# Reading a minibinder's interface, one mutation at a time

The starting design was a 79-residue minibinder that laid two helices against its target, a polymerase beta nucleotidyltransferase domain-containing protein from Vibrionaceae.

Target sequence: MYRIKDKVIECLQRKKIINRGEQYSEKLVSELIKELKLVPNATLQSVYLYGSRARGNYWKRSDHDFYVVFQDGMPPYFDTSHIDHFSKFNGPLLKKLKLKGITNYFDLMIVDQTKWKELSTFPNTHVDQCIQYGIKLY

Starting binder sequence: MSKKKKKEIETLKYKEEWLTEKLDNAKEEKKEALKEYAKNGGKVDESLEQLLKYLDYKIGKMEIQIEMVKKQIKDIENN

Structure prediction before any mutation:
Amino acid sequence: MYRIKDKVIECLQRKKIINRGEQYSEKLVSELIKELKLVPNATLQSVYLYGSRARGNYWKRSDHDFYVVFQDGMPPYFDTSHIDHFSKFNGPLLKKLKLKGITNYFDLMIVDQTKWKELSTFPNTHVDQCIQYGIKLY
Amino acid sequence: MSKKKKKEIETLKYKEEWLTEKLDNAKEEKKEALKEYAKNGGKVDESLEQLLKYLDYKIGKMEIQIEMVKKQIKDIENN
């Protein structure tokens, strides 16, 4: 059994200077937003970081949780819930980012403005997390 | 098997690989968080408890998604 002093020191380091790594990868964010701005037939409105990294209770290994809002009129398959989302949007995007040296794991929740507004009326949703704790990256 | 079906299975296997890598990473993160929870005697436990609950949610979601992808692959292979 090791010292109580060491546990207290670790706790203080976690609150102040614990090296959990950066809160989010600047390269991942920059390349992701660049790609999202280049998609055809849609206009990027907002990108939020939410989840553990936005709340500050993350580790170096934590994935990134992004909530993406496009202006209304975006192709239906951009929406994360769409049956073709992976094959037509997410998969190709992942391949592009991997070619640029991005090795981070992340999730994308993608909605249009109308769906974002609808979801914002309900508590305890990921949209609610974005509003309460999120970091607006675009 | 047709060329179209082979490409469809290839895409689904890529999705499975991606989800599996994310799942393994989340499970490793949970293991690390549980070690820290035990070491700290609960002093930062509200923040770690929130992280653990979030990880359990994501792990469960990914496990379901992986099983769905595996079923989709089998359905195509059997048709």

Helix 1 of the binder ran from the target's Phe86, past Leu94 and Tyr105, to a target loop carrying Trp59, Arg61 and Ser62. Helix 2 reached the target's Ser52 and Trp59 and its acidic Asp63, Asp65 and Asp107.

All structures and outcomes here were computed, not measured. Each variant was compared with the template, the best design up to that point.

## E28Q

E28Q left predicted binding essentially unchanged, so the starting design remained the template. In helix 1, Gln28 rested against the target's Arg61 just as Glu28 had. The glutamate had formed no salt bridge there, which may explain why its charge was dispensable.

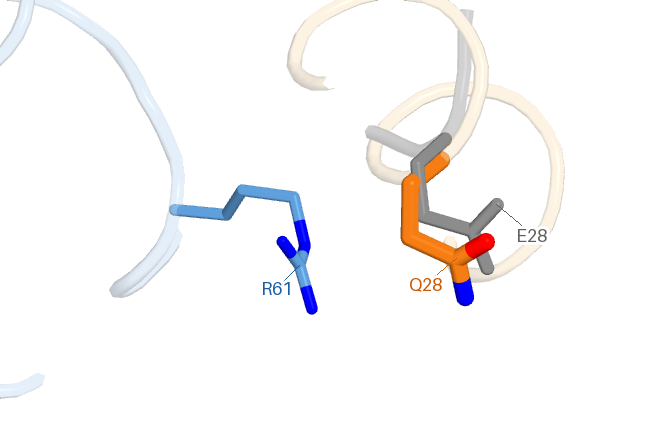
E28Q beside the target's Arg61, with the old side chain gray, the new one orange and target residues blue. These views use one predicted model apiece and draw its polar contacts as dashes; the text goes by what most predictions agree on, which may be fewer bonds.

## K22Y

K22Y brought a large predicted loss. Lys22, in helix 1, had lain against the target's Tyr105, hydrogen-bonded to the Phe106 backbone and formed a salt bridge with Asp107. The tyrosine variant could not be placed reliably, so its contacts were unknown, but removing a positive charge beside an aspartate was a plausible cause.

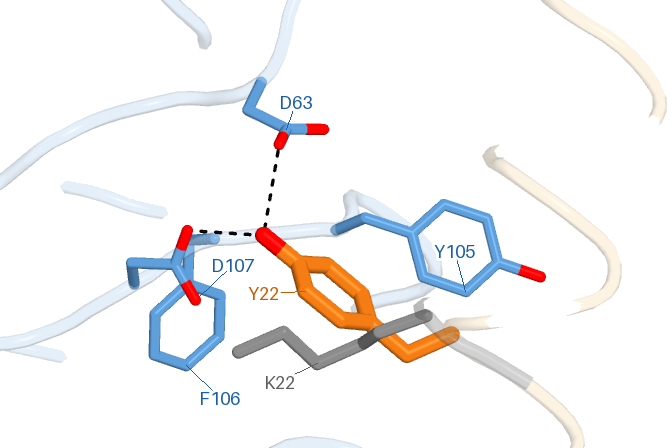
K22Y with the target's Asp63, Tyr105, Phe106 and Asp107.

## S47L

A predicted gain followed S47L, which became the template. Ser47, in helix 2, had only grazed the target's Asn57. Leu47 settled against that residue and made a backbone hydrogen bond to it. Leucine offers more surface and favors helices more than serine does, and either property could have steadied the contact.

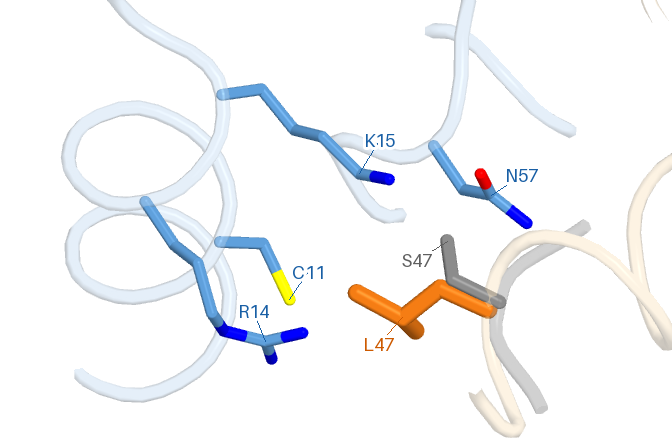
S47L with the target's Cys11, Arg14, Lys15 and Asn57.

## A33I

A33I produced a predicted gain and joined S47L in the template. Ala33, in helix 1, had made no lasting target contact, whereas Ile33 reached the target's Trp59, whose broad ring suits a nonpolar partner. Elsewhere, the binder's Trp18 picked up the target's Lys98 and its Leu51 picked up Asn57, while its Asn25 stopped nestling against Arg61 but stayed hydrogen-bonded to it.

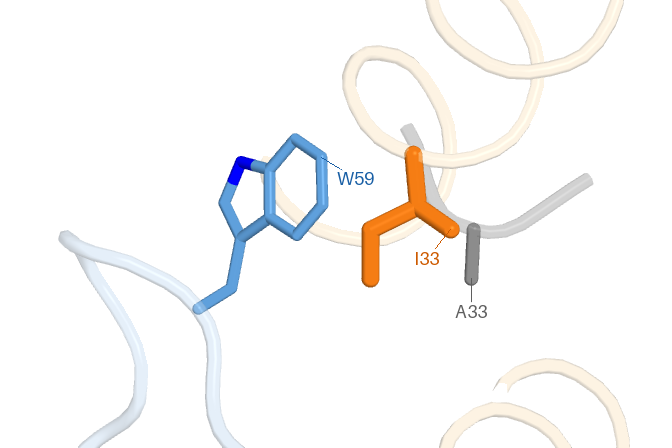
A33I beside the target's Trp59.

## K22Y on the S47L+A33I template

In this background, K22Y gave a large predicted loss. Tyr22 touched the target's Asp63, Tyr105 and Asp107 and hydrogen-bonded to Asp63, but the lysine's salt bridge to Asp107 and its bond to the Phe106 backbone were gone. A neutral ring apparently could not replace a positive charge at this acidic patch.

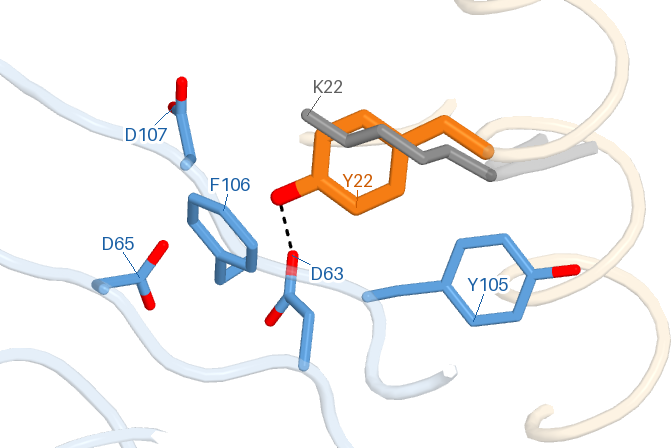
K22Y with the target's Asp63, Asp65, Tyr105, Phe106 and Asp107.

## E36L

The result for E36L was a predicted loss. Like Glu36, Leu36 in helix 1 leaned on the target's Trp59, and it also reached Ile17. Farther along the helix, however, the binder's Trp18 lost the target's Lys98 and Phe106. The local contacts did not explain the outcome, though the distant changes may have contributed.

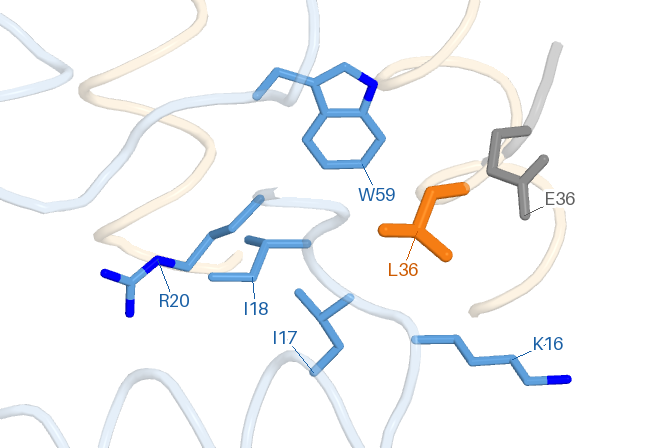
E36L with the target's Lys16, Ile17, Ile18, Arg20 and Trp59.

## V44Y

V44Y made no appreciable difference to the prediction and was not carried forward. Neither valine nor tyrosine at this binder loop position held a steady contact with the target. A few contacts appeared elsewhere, including the binder's Tyr14 with the target's Leu94, without evident benefit.

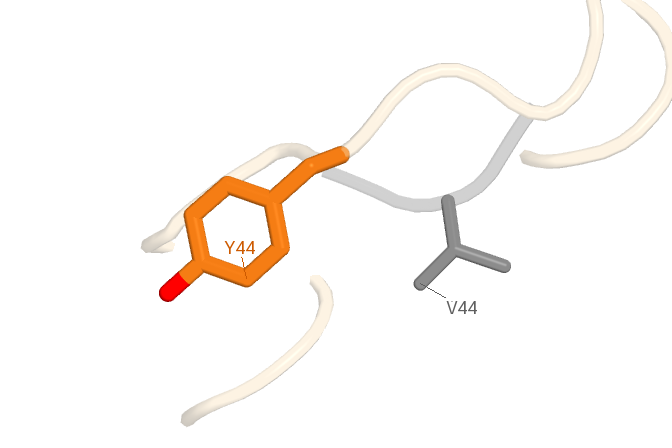
V44Y, with no target residue near enough to be drawn.

## A26Q

With A26Q came a large predicted loss. Neither side chain at this helix 1 position engaged the target, yet the binder shifted. Its Lys22 and Leu47 lost their hydrogen bonds to the target's Phe106 and Asn57, and new contacts, including a salt bridge from its Glu21 to the target's Lys98, did not compensate. The larger glutamine may have disturbed the binder's own packing.

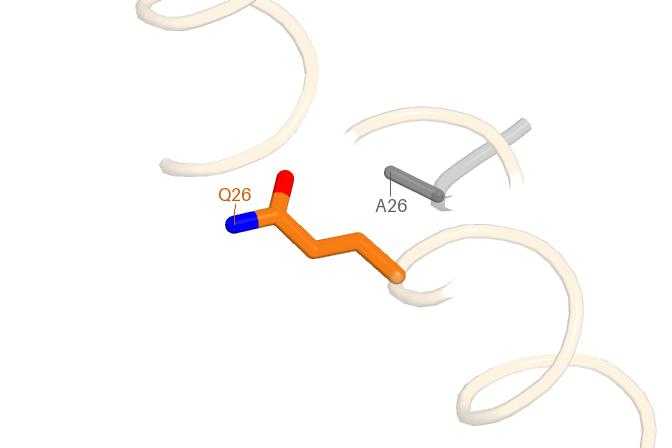
A26Q, with no target residue within drawing range.

## K58Y

K58Y caused a large predicted loss. From helix 2, Lys58 had formed salt bridges with the target's Asp63, Asp65 and Asp107, whereas the tyrosine managed only a hydrogen bond to Asp63. The binder moved, and helix 2 gave up contacts with the target's Asn57 and Ser52. The clustered carboxylates probably needed a positive partner.

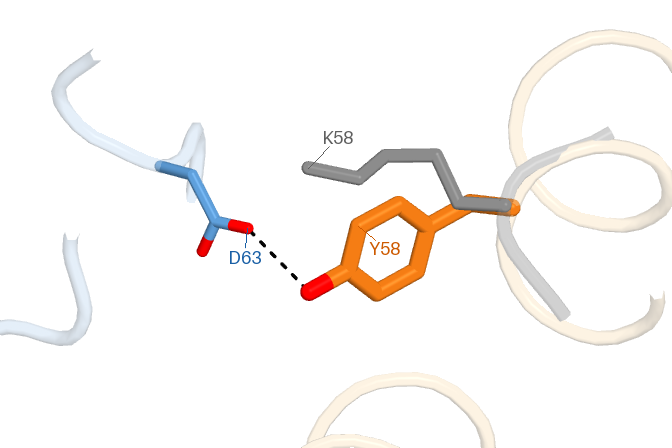
K58Y near the target's Asp63, with the old binder overlaid on the new pose.

## N25Q

Lengthening a helix 1 amide with N25Q led to a large predicted loss. Asn25 had hydrogen-bonded to the target's Arg61, including its backbone. Gln25 kept the contact with the target's Tyr105 but lost those bonds, and the binder's Glu28 also parted from Arg61. The extra methylene likely carried the amide out of position.

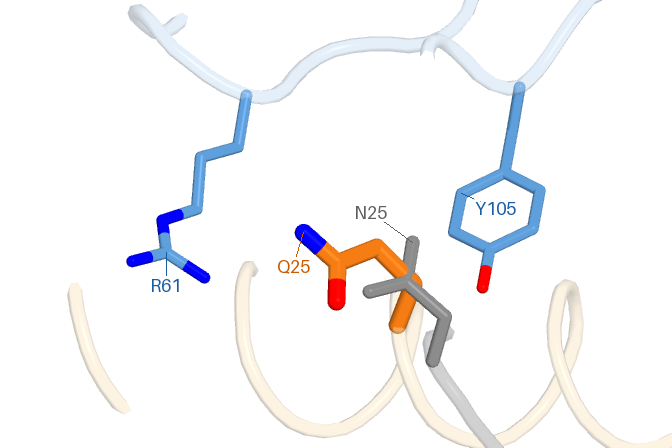
N25Q with the target's Arg61 and Tyr105.

## E21V

For E21V, the predicted loss was large. Glu21, in helix 1, had rested on the target's Tyr105, and the valine variant yielded no dependable binding arrangement. Valine is shorter and less comfortable in a helix, but the cause remained uncertain.

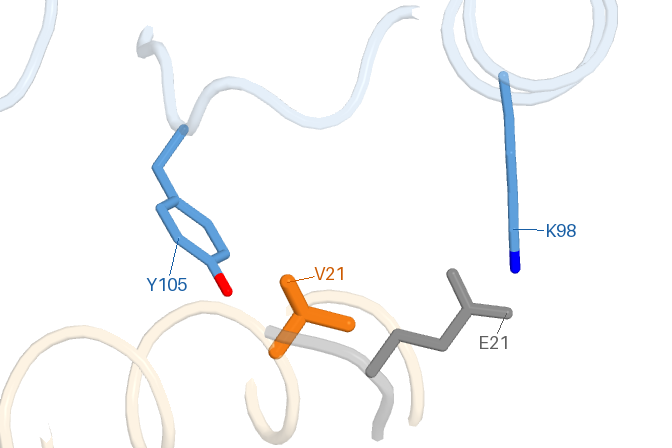
E21V with the target's Lys98 and Tyr105.

## E32L

E32L incurred a large predicted loss. In helix 1, Glu32 had hydrogen-bonded to the target's Trp59 and lain against Arg61 in a salt bridge. Leu32 merely touched Trp59, and the binder's Glu36 lost its own contact with that ring. Nonpolar contact seemed a poor exchange for the carboxylate's interactions.

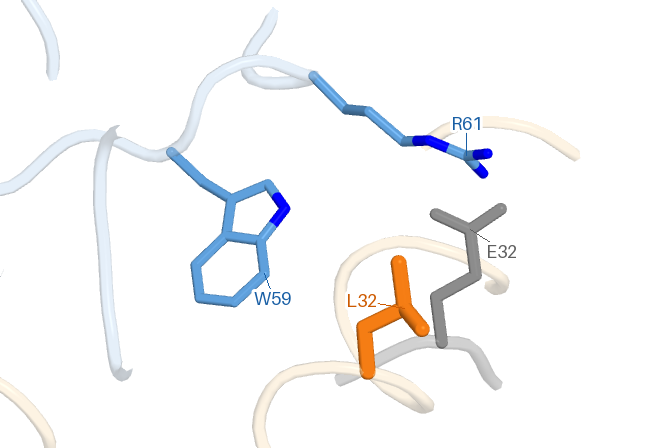
E32L with the target's Trp59 and Arg61.

## E32Y

A large predicted loss resulted from E32Y as well. Tyr32 met the target's Trp59, but its hydroxyl restored neither the glutamate's hydrogen bond nor the salt bridge to Arg61. As with leucine, the binder's Leu47 lost its bond to the target's Asn57. Together, these variants pointed to a need for an acidic side chain.

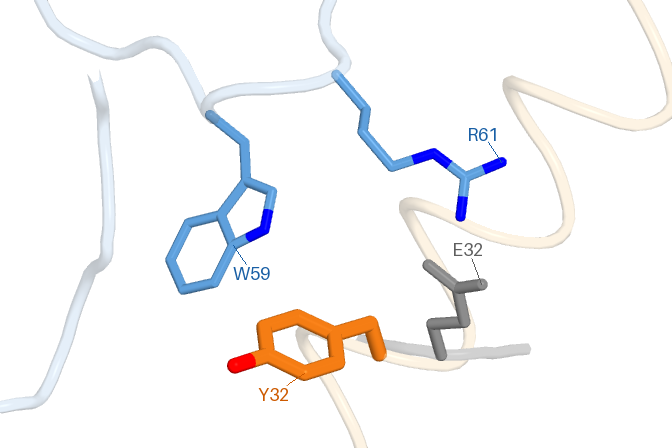
E32Y with the target's Trp59 and Arg61.

## I33E

I33E resulted in a large predicted loss. Glu33 still touched the target's Trp59, as the isoleucine had, while the binder's Trp18 lost the target's Lys98. Reaching the ring was evidently not enough, perhaps because a carboxylate is costly to shield from water against a nonpolar surface.

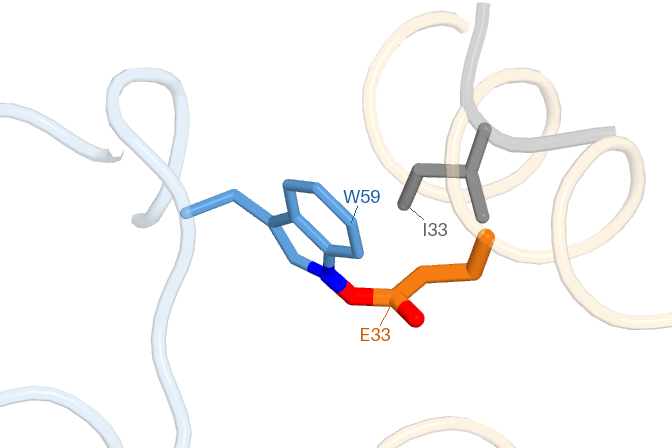
I33E beside the target's Trp59.

## E29D

Shortening a helix 1 acid with E29D gave a predicted loss. Glu29 had lain along the target's Trp59, Arg61 and Ser62, hydrogen-bonding to Ser62. Asp29 made a salt bridge with Arg61 and bonded to the loop's backbone, but the binder's Asn25 lost its hydrogen bonds to Arg61, and its Lys22 lost the one to the target's Phe106. The new bonds seem to have come at the expense of more useful ones.

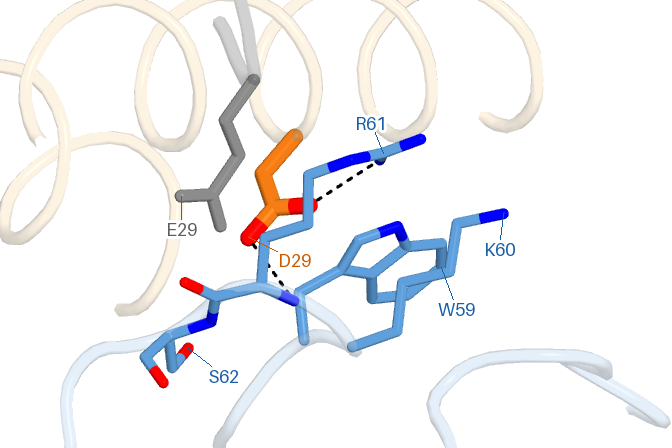
E29D with the target's Trp59, Lys60, Arg61 and Ser62.

## Y54F

Removing a hydroxyl through Y54F meant a large predicted loss. Tyr54, in helix 2, had sat against the target's Gly51 and Ser52 and hydrogen-bonded to Asp65. Phe54 only brushed Ser52 and Asp65, suggesting that the hydroxyl had held the ring in place.

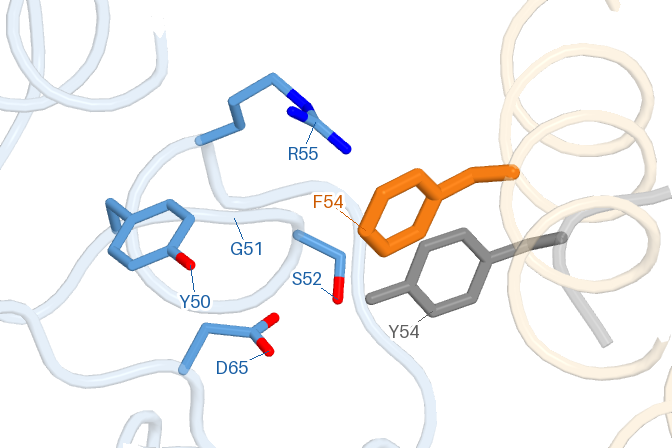
Y54F with the target's Tyr50, Gly51, Ser52, Arg55 and Asp65.

## I33F

I33F registered a large predicted loss. Phe33 kept the isoleucine's contact with the target's Trp59 and added Leu12 and Ile18, but the binder's Leu47 lost its backbone hydrogen bond to the target's Asn57. The bulkier ring may have pried the neighboring interface apart.

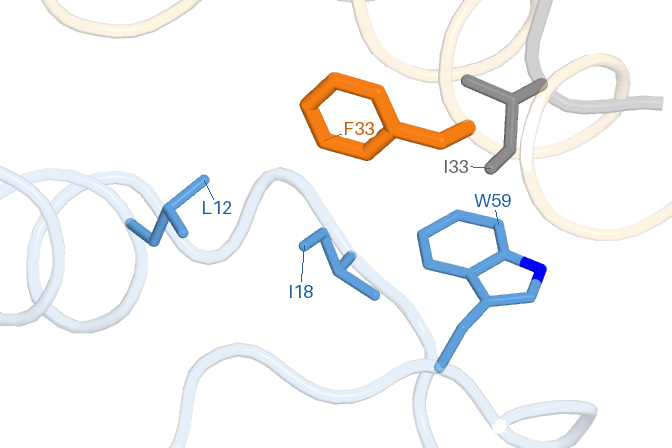
I33F with the target's Leu12, Ile18 and Trp59.

## The final design: S47L+A33I

The best design overall was S47L+A33I, with a confidently modelled interface and a large predicted gain over the start.

Final binder sequence: MSKKKKKEIETLKYKEEWLTEKLDNAKEEKKEILKEYAKNGGKVDELLEQLLKYLDYKIGKMEIQIEMVKKQIKDIENN

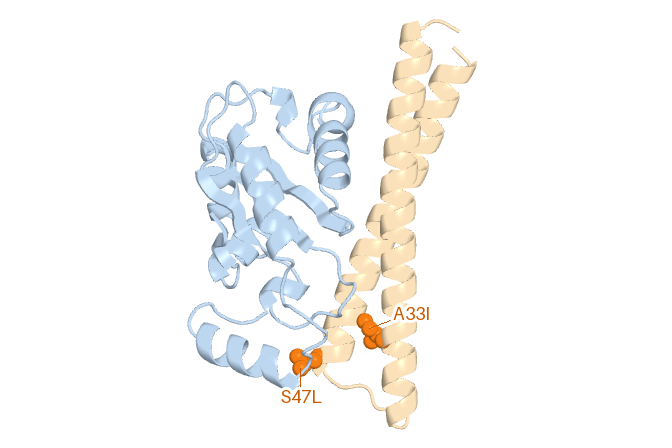
The final complex, with the target pale blue, the binder pale orange and the S47L and A33I side chains as orange spheres.

## What this target wants from a binder

At the target's acidic patch of Asp63, Asp65 and Asp107, the predictions favored lysines at binder positions 22 and 58, with the hydroxyl of the binder's Tyr54 bonding to Asp65. Along the target's Trp59–Ser62 loop, they favored binder side chains of particular length and polarity: Asn25, Glu29 and Glu32.

The gains came where small binder residues had made little contact. Leu47 suited the target's Asn57, and Ile33 suited Trp59 better than a smaller, charged or aromatic residue did. The binder's Thr11, Tyr14, Lys15 and Trp18 covered the target surface around Phe86, Leu94 and Tyr105, but were never varied.

The predictions also favored keeping the binder's Glu21, Ala26 and Glu36, for less certain reasons, while tolerating Gln28 and Tyr44. They argued against trading salt bridges for nonpolar or aromatic contact, and against accepting new local contacts that cost established hydrogen bonds elsewhere.